Designing a Minibinder Against a Clostridial Lecithin Retinol Acyltransferase Family Protein

The target is a lecithin retinol acyltransferase family protein from Clostridia, possibly one domain of a longer chain. The family is named after an enzyme that moves an acyl group from lecithin to retinol.

Target sequence: MKWVYRECQYGDIIRVKLGSVYHYGIFASEDEVIAFGLPPTAENLKNQQDIKVLATDIDVFSCGNMIETAQLTLNEKRKRQSPDKTVSAARARIGEGSYNLIHNNCEHFVNEIVFGKKISEQELEVRRKWMRFHENKEGL

The binder is an 87-residue minibinder built from helices.

Starting binder sequence: QSLEEKLKALGLSDEAIEALLKIKEEVKNGLLSEEQFVNKVQSVMQKNMAEAAKKGVEITPEYISSEMEVVKIILDELNEEVEKANQ

The binder sits mainly against a target helix running from about E125 to K137. This helix mixes greasy residues (V126, W130, F133) with charged ones (E125, R127, K129, R132, K137). Beside it lies a loop containing Y99, L101 and I102. Binder helices 3 and 4 make most of the contacts, and helix 2 adds a few near W130 and F133. The structures and the binding effects described here are all computed estimates, and only experiments could confirm them.

Each variant below is compared with the reference, meaning the best design so far.

Variant 1. The substitution is L78→Y, in binder helix 4. In the reference, L78 rests against the target's F133. The variant ranks far lower, so the reference stays as it is. The model does not place Y78 reliably, so its contacts cannot be read. Tyrosine is bulkier than leucine and carries a polar hydroxyl, and it may not fit the space beside F133.

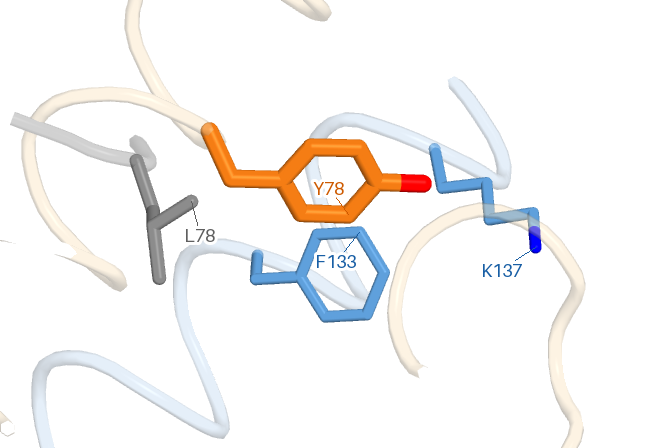
Close-up of L78→Y, with the old side chain in gray, the new one in orange, and the target's F133 and K137 in blue. The close-ups each come from a single predicted structure, whose polar contacts are dashed; the text follows the consensus of the predictions, so the two can differ.

Variant 2. Two substitutions come together in helix 4, E62→K/K72→F. E62 has no steady contact with the target, while K72 lies along E125 and K129 and forms a salt bridge with E125. The pair is predicted to be very helpful and becomes the new reference. K62 still has no steady contact. F72 gives up the salt bridge but now packs against V21, E125, V126 and K129. The binder also shifts, and E35 gains contacts with I102 and H103 while A50 loses L45. The larger greasy surface at 72 probably helps, though this pair alone cannot separate the two changes.

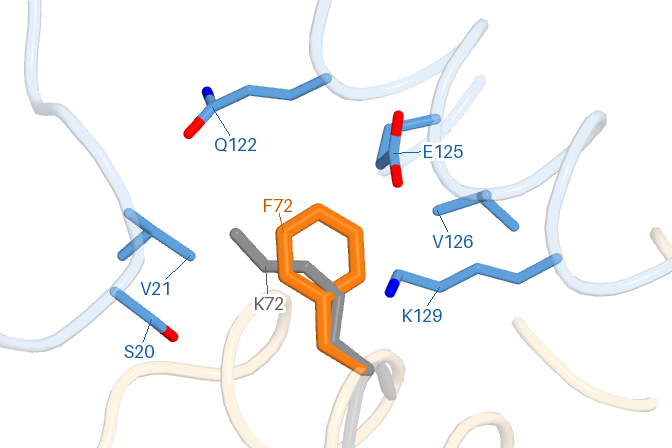
Close-up of K72→F, with the old binder laid onto the new pose and the target's S20, V21, Q122, E125, V126 and K129 drawn.

Variant 3. The substitutions are A50→L in helix 3 and L78→D in helix 4. In the reference, A50 has no steady target contact and L78 packs against F133. The pair is computed to be strongly unfavorable, and the reference is kept. Neither new side chain is placed with confidence. Aspartate would put a negative charge where leucine met an aromatic ring, a plausible cost, but the blame cannot be divided between the two changes.

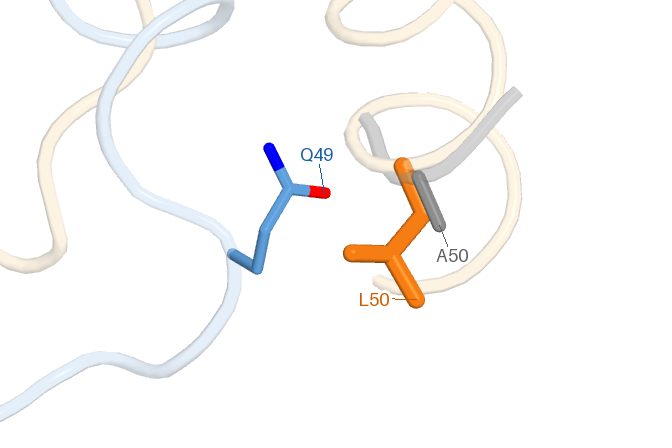
Close-up of A50→L, with the variant laid onto the earlier design's pose and the target's Q49 drawn.

Variant 4. The substitution is E69→D, in helix 4. E69 only grazes the target's L18, G19, S20 and V21. Predicted affinity is much lower, and the reference does not change. D69 has no steady contact, and E35, N39 and Q42 each lose a contact with the loop at N100 to I102. Aspartate has the same charge as glutamate but is shorter, so it may simply not reach.

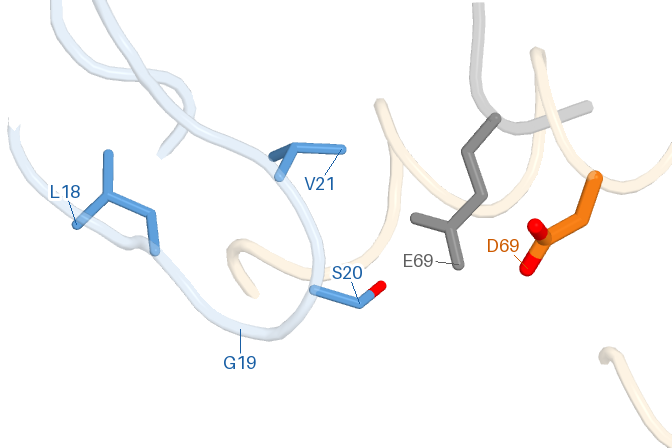
Close-up of E69→D, with the target's L18, G19, S20 and V21 drawn.

Variant 5. The substitution is V38→S, in helix 3. V38 packs against L101 and I102 on the target loop. The variant ranks far lower and is set aside. S38 has no dependable placement in the model. Serine is smaller and more polar than valine, so it likely offers these two greasy residues too little.

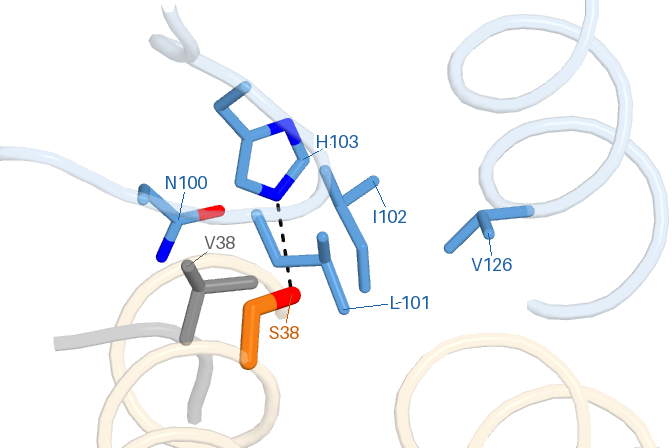
Close-up of V38→S, with the target's N100, L101, I102, H103 and V126 drawn.

Variant 6. Position 69 changes again, this time E69→M. The starting point is the same glutamate, lightly touching L18, G19, S20 and V21. The substitution is predicted to be very harmful, and the reference stands. M69 keeps only a slight touch on S20, and E35 loses I102. Methionine is about as long as glutamate but has no charge. Taken with E69→D, this suggests that both length and charge matter here.

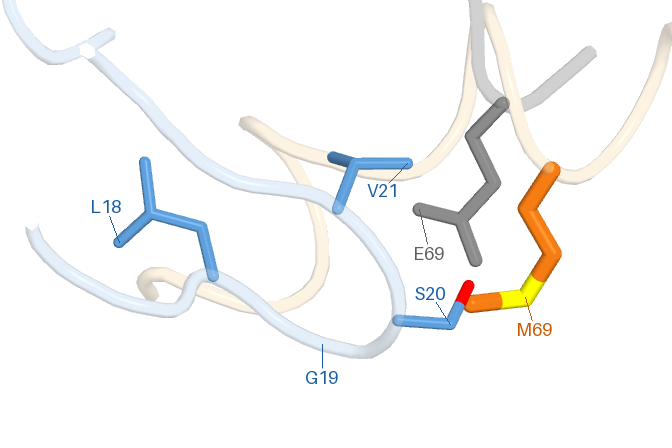
Close-up of E69→M, with the target's L18, G19, S20 and V21 drawn.

Variant 7. The substitution is K28→M, in helix 2. K28 reaches the target only through its backbone, which hydrogen-bonds to K137. The variant ranks higher and becomes the new reference. The backbone bond remains, and the M28 side chain now packs against F133. Elsewhere, N86 gains a hydrogen bond to the backbone of N136. A greasy side chain probably suits the aromatic ring better than a charged one.

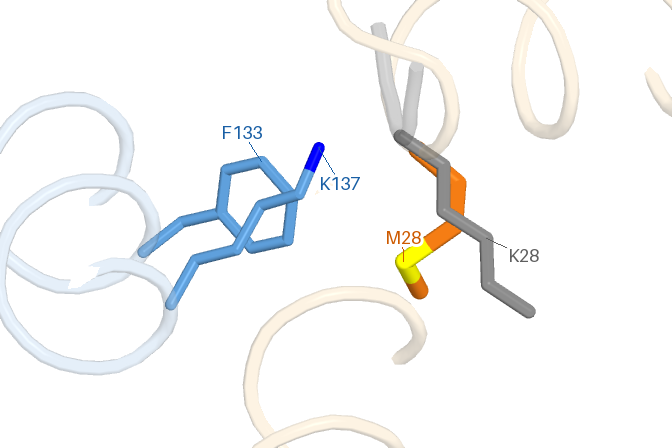
Close-up of K28→M, with the target's F133 and K137 drawn.

Variant 8. The substitution is F72→V, in helix 4. F72 packs against V21, E125, V126 and K129. The change is computed to be strongly unfavorable, and the reference is unchanged. V72 keeps only K129. Valine is greasy too, but it is much smaller and has no ring, so size appears to count at this position.

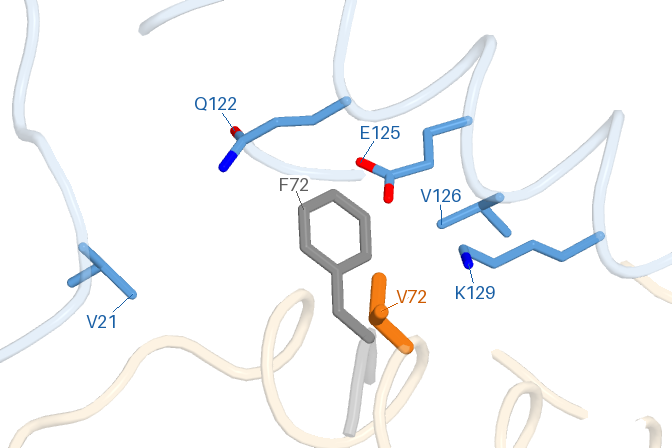
Close-up of F72→V, with the target's V21, Q122, E125, V126 and K129 drawn.

Variant 9. The substitutions are Q42→E in helix 3 and P61→L in helix 4. Q42 hydrogen-bonds to the backbone of Y99 and L101 and packs against L101, while P61 packs against H23, L38, P39, V60 and C63. Predicted affinity is much lower for the pair, and the reference holds. The model gives no trustworthy contacts for either new residue. Glutamate is close to glutamine in size but brings a negative charge, which may upset the bonds to the loop. The share due to P61→L cannot be told.

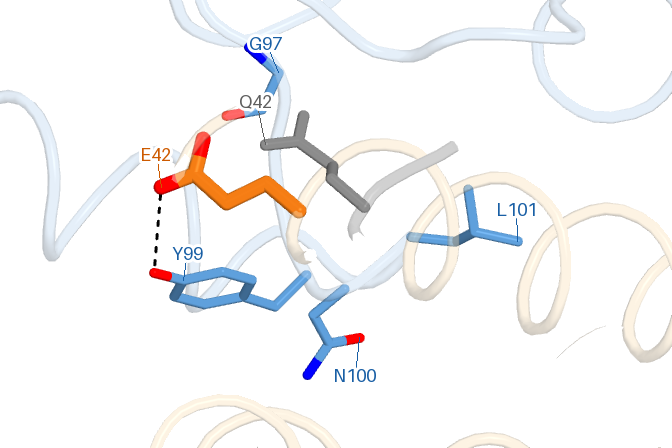
Close-up of Q42→E, with the target's G97, Y99, N100 and L101 drawn.

Variant 10. The substitution is G30→D, in the loop between helices 2 and 3. G30 makes only slight contact with K137. The variant ranks far lower, and the reference remains. D30 does form a salt bridge with K137, as opposite charges would suggest, while E69 loses its hydrogen bond to S20. The contacts do not explain so large a drop.

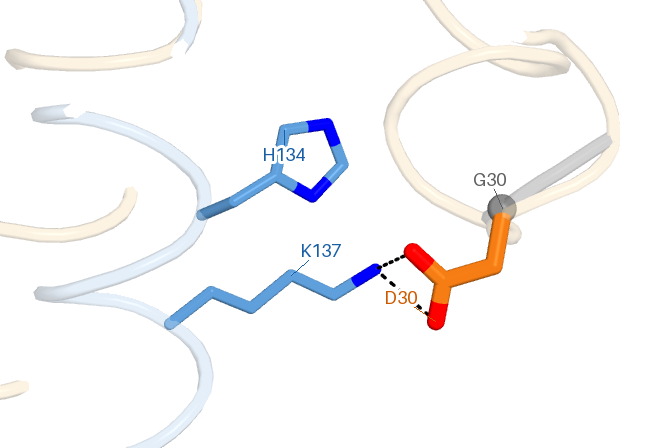
Close-up of G30→D, with the target's H134 and K137 drawn.

Variant 11. The substitution is N79→H, in helix 4. N79 hydrogen-bonds to the backbone of K129 and F133 and packs against R132 and F133. The change is predicted to be very harmful and is not carried forward. H79 bonds instead to R132 and N136 and packs only against R132. The E83 salt bridge with R132 and the N86 bond to N136 also disappear. Histidine's bulkier ring probably cannot stand in for the compact asparagine.

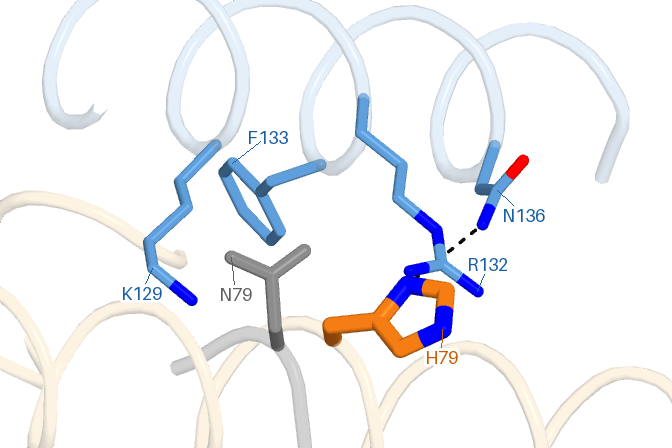
Close-up of N79→H, with the target's K129, R132, F133 and N136 drawn.

Variant 12. The substitution is A85→K, near the end of helix 4. A85 packs against L140, close to the target's C-terminus. The variant is computed to be strongly unfavorable, and the reference stays in place. K85 still packs against L140, so the listed contacts do not account for the loss. A long, charged side chain beside a greasy leucine may carry a cost of its own.

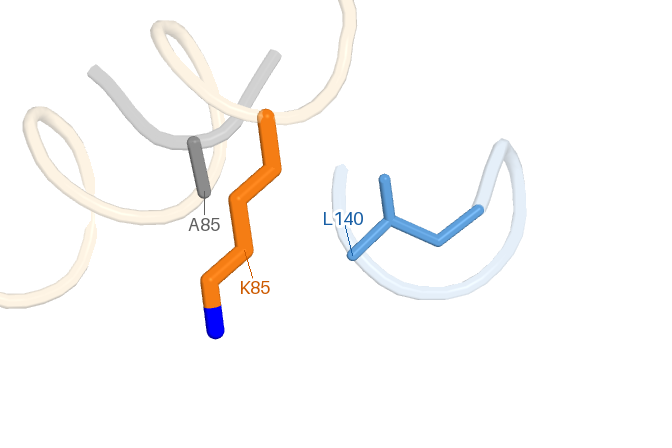
Close-up of A85→K, with the target's L140 drawn.

Variant 13. The substitution is V82→I, in helix 4. V82 packs against F133, N136, K137 and L140. The variant ranks lower, by a clear but not a large margin, and the reference is retained. I82 touches the same four residues, so the contacts offer no explanation. Isoleucine is slightly larger, and the space may already be well filled.

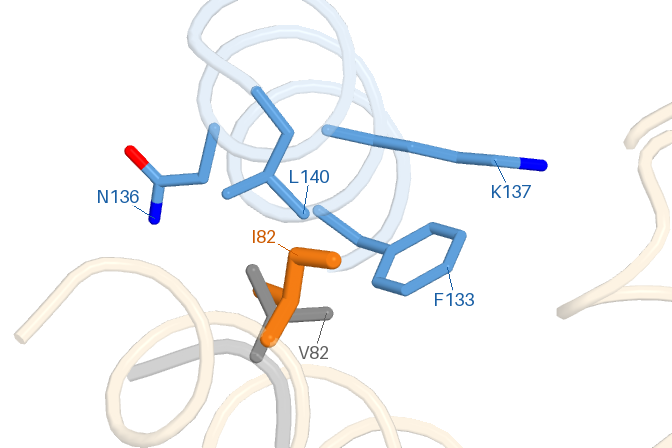
Close-up of V82→I, with the target's F133, N136, K137 and L140 drawn.

Variant 14. The substitutions are G30→N in the loop and L75→R in helix 4. G30 lightly touches K137, while L75 packs against V126, K129 and W130. Predicted affinity falls a long way, and the reference is not replaced. Neither new residue has a reliable position. Arginine would bring a positive charge close to K129, a likely penalty, but the two changes cannot be judged separately.

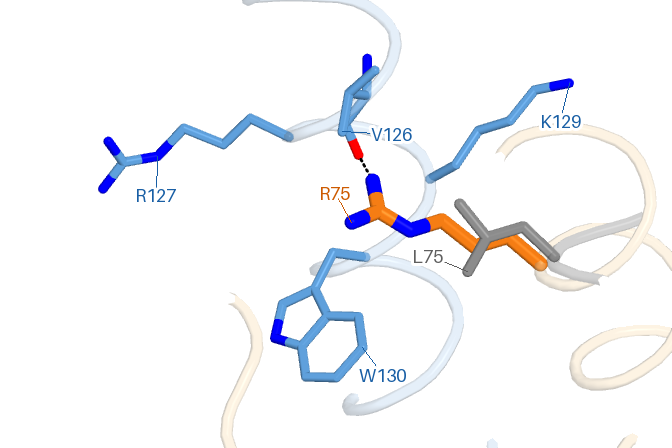
Close-up of L75→R, with the target's V126, R127, K129 and W130 drawn.

Variant 15. The substitution is E34→I, in helix 3. E34 forms a salt bridge with R127 and packs against W130. The variant ranks far higher and becomes the new reference. I34 gives up the salt bridge but packs against I102, R127 and W130. Elsewhere, Q42 gains N100, and M49 and I59 both gain L38. Greasy contact with I102 and W130 probably more than repays the lost charge pairing.

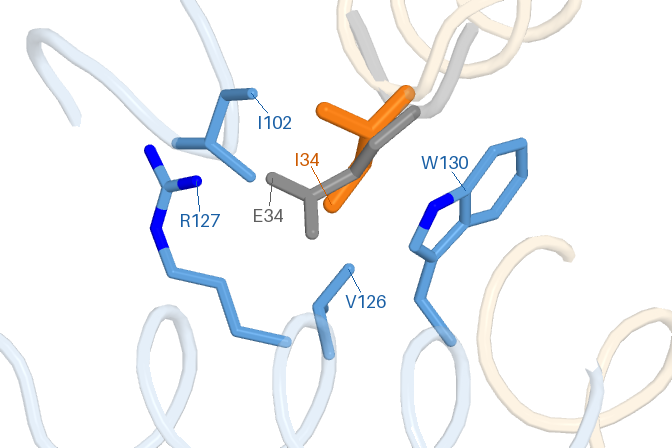
Close-up of E34→I, with the target's I102, V126, R127 and W130 drawn.

Variant 16. The substitution is S33→A, in the loop just before helix 3. S33 makes only slight contact with W130. The change is predicted to be very harmful, and the reference is left as it was. A33 is not confidently placed. Only a hydroxyl group is lost, and such a faint contact does not explain the size of the drop.

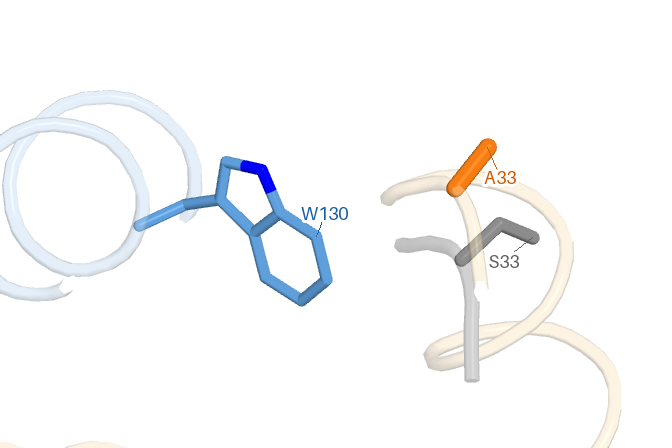
Close-up of S33→A, with the target's W130 drawn.

The overall best design is therefore variant 15, which carries K28→M, E34→I, E62→K and K72→F and ranks far above the starting binder.

Final binder sequence: QSLEEKLKALGLSDEAIEALLKIKEEVMNGLLSIEQFVNKVQSVMQKNMAEAAKKGVEITPKYISSEMEVVFIILDELNEEVEKANQ

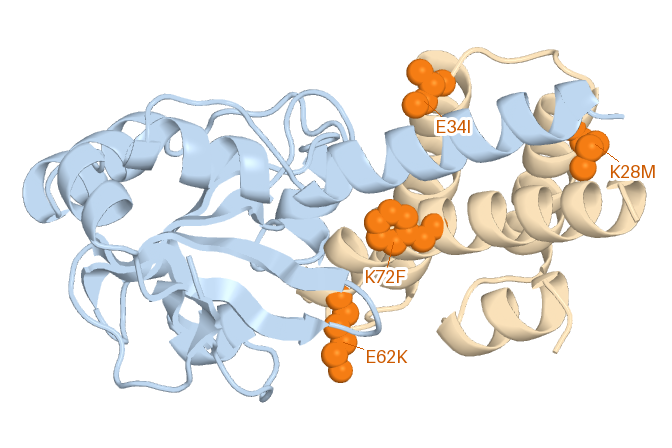
The whole final complex, with the target in pale blue, the binder in pale orange, and the side chains that differ from the start as orange spheres.

What this target wants from a binder, as far as the predictions go, is a greasy face against V126, W130, F133 and I102, framed by a few exact polar contacts. Position 72 favors a large aromatic: phenylalanine arrived alongside E62→K, but shrinking it to valine on its own was predicted to be costly. Positions 28 and 34 favor methionine and isoleucine over the charged residues they replaced, and position 38 favors valine over serine. At 78, leucine is preferred to tyrosine, and probably to aspartate, which was tried only in a pair. At 75, leucine also looks better than arginine, with the same caution.

The polar positions are just as particular. Position 69 favors glutamate, with both its length and its charge, near S20. Position 79 favors asparagine, which bonds to the backbone of K129 and F133. Q42 plays a similar part at the Y99 to L101 loop, though its replacement was tested only together with that of P61, so the case for keeping either one is less certain.

The predictions advise against extra bulk at 82, a lysine at 85, and changes to S33 or G30, even where the contacts do not say why. G30→D shows that a new salt bridge is no guarantee of a better rank, and E34→I shows that losing one can be worthwhile when good greasy contact replaces it.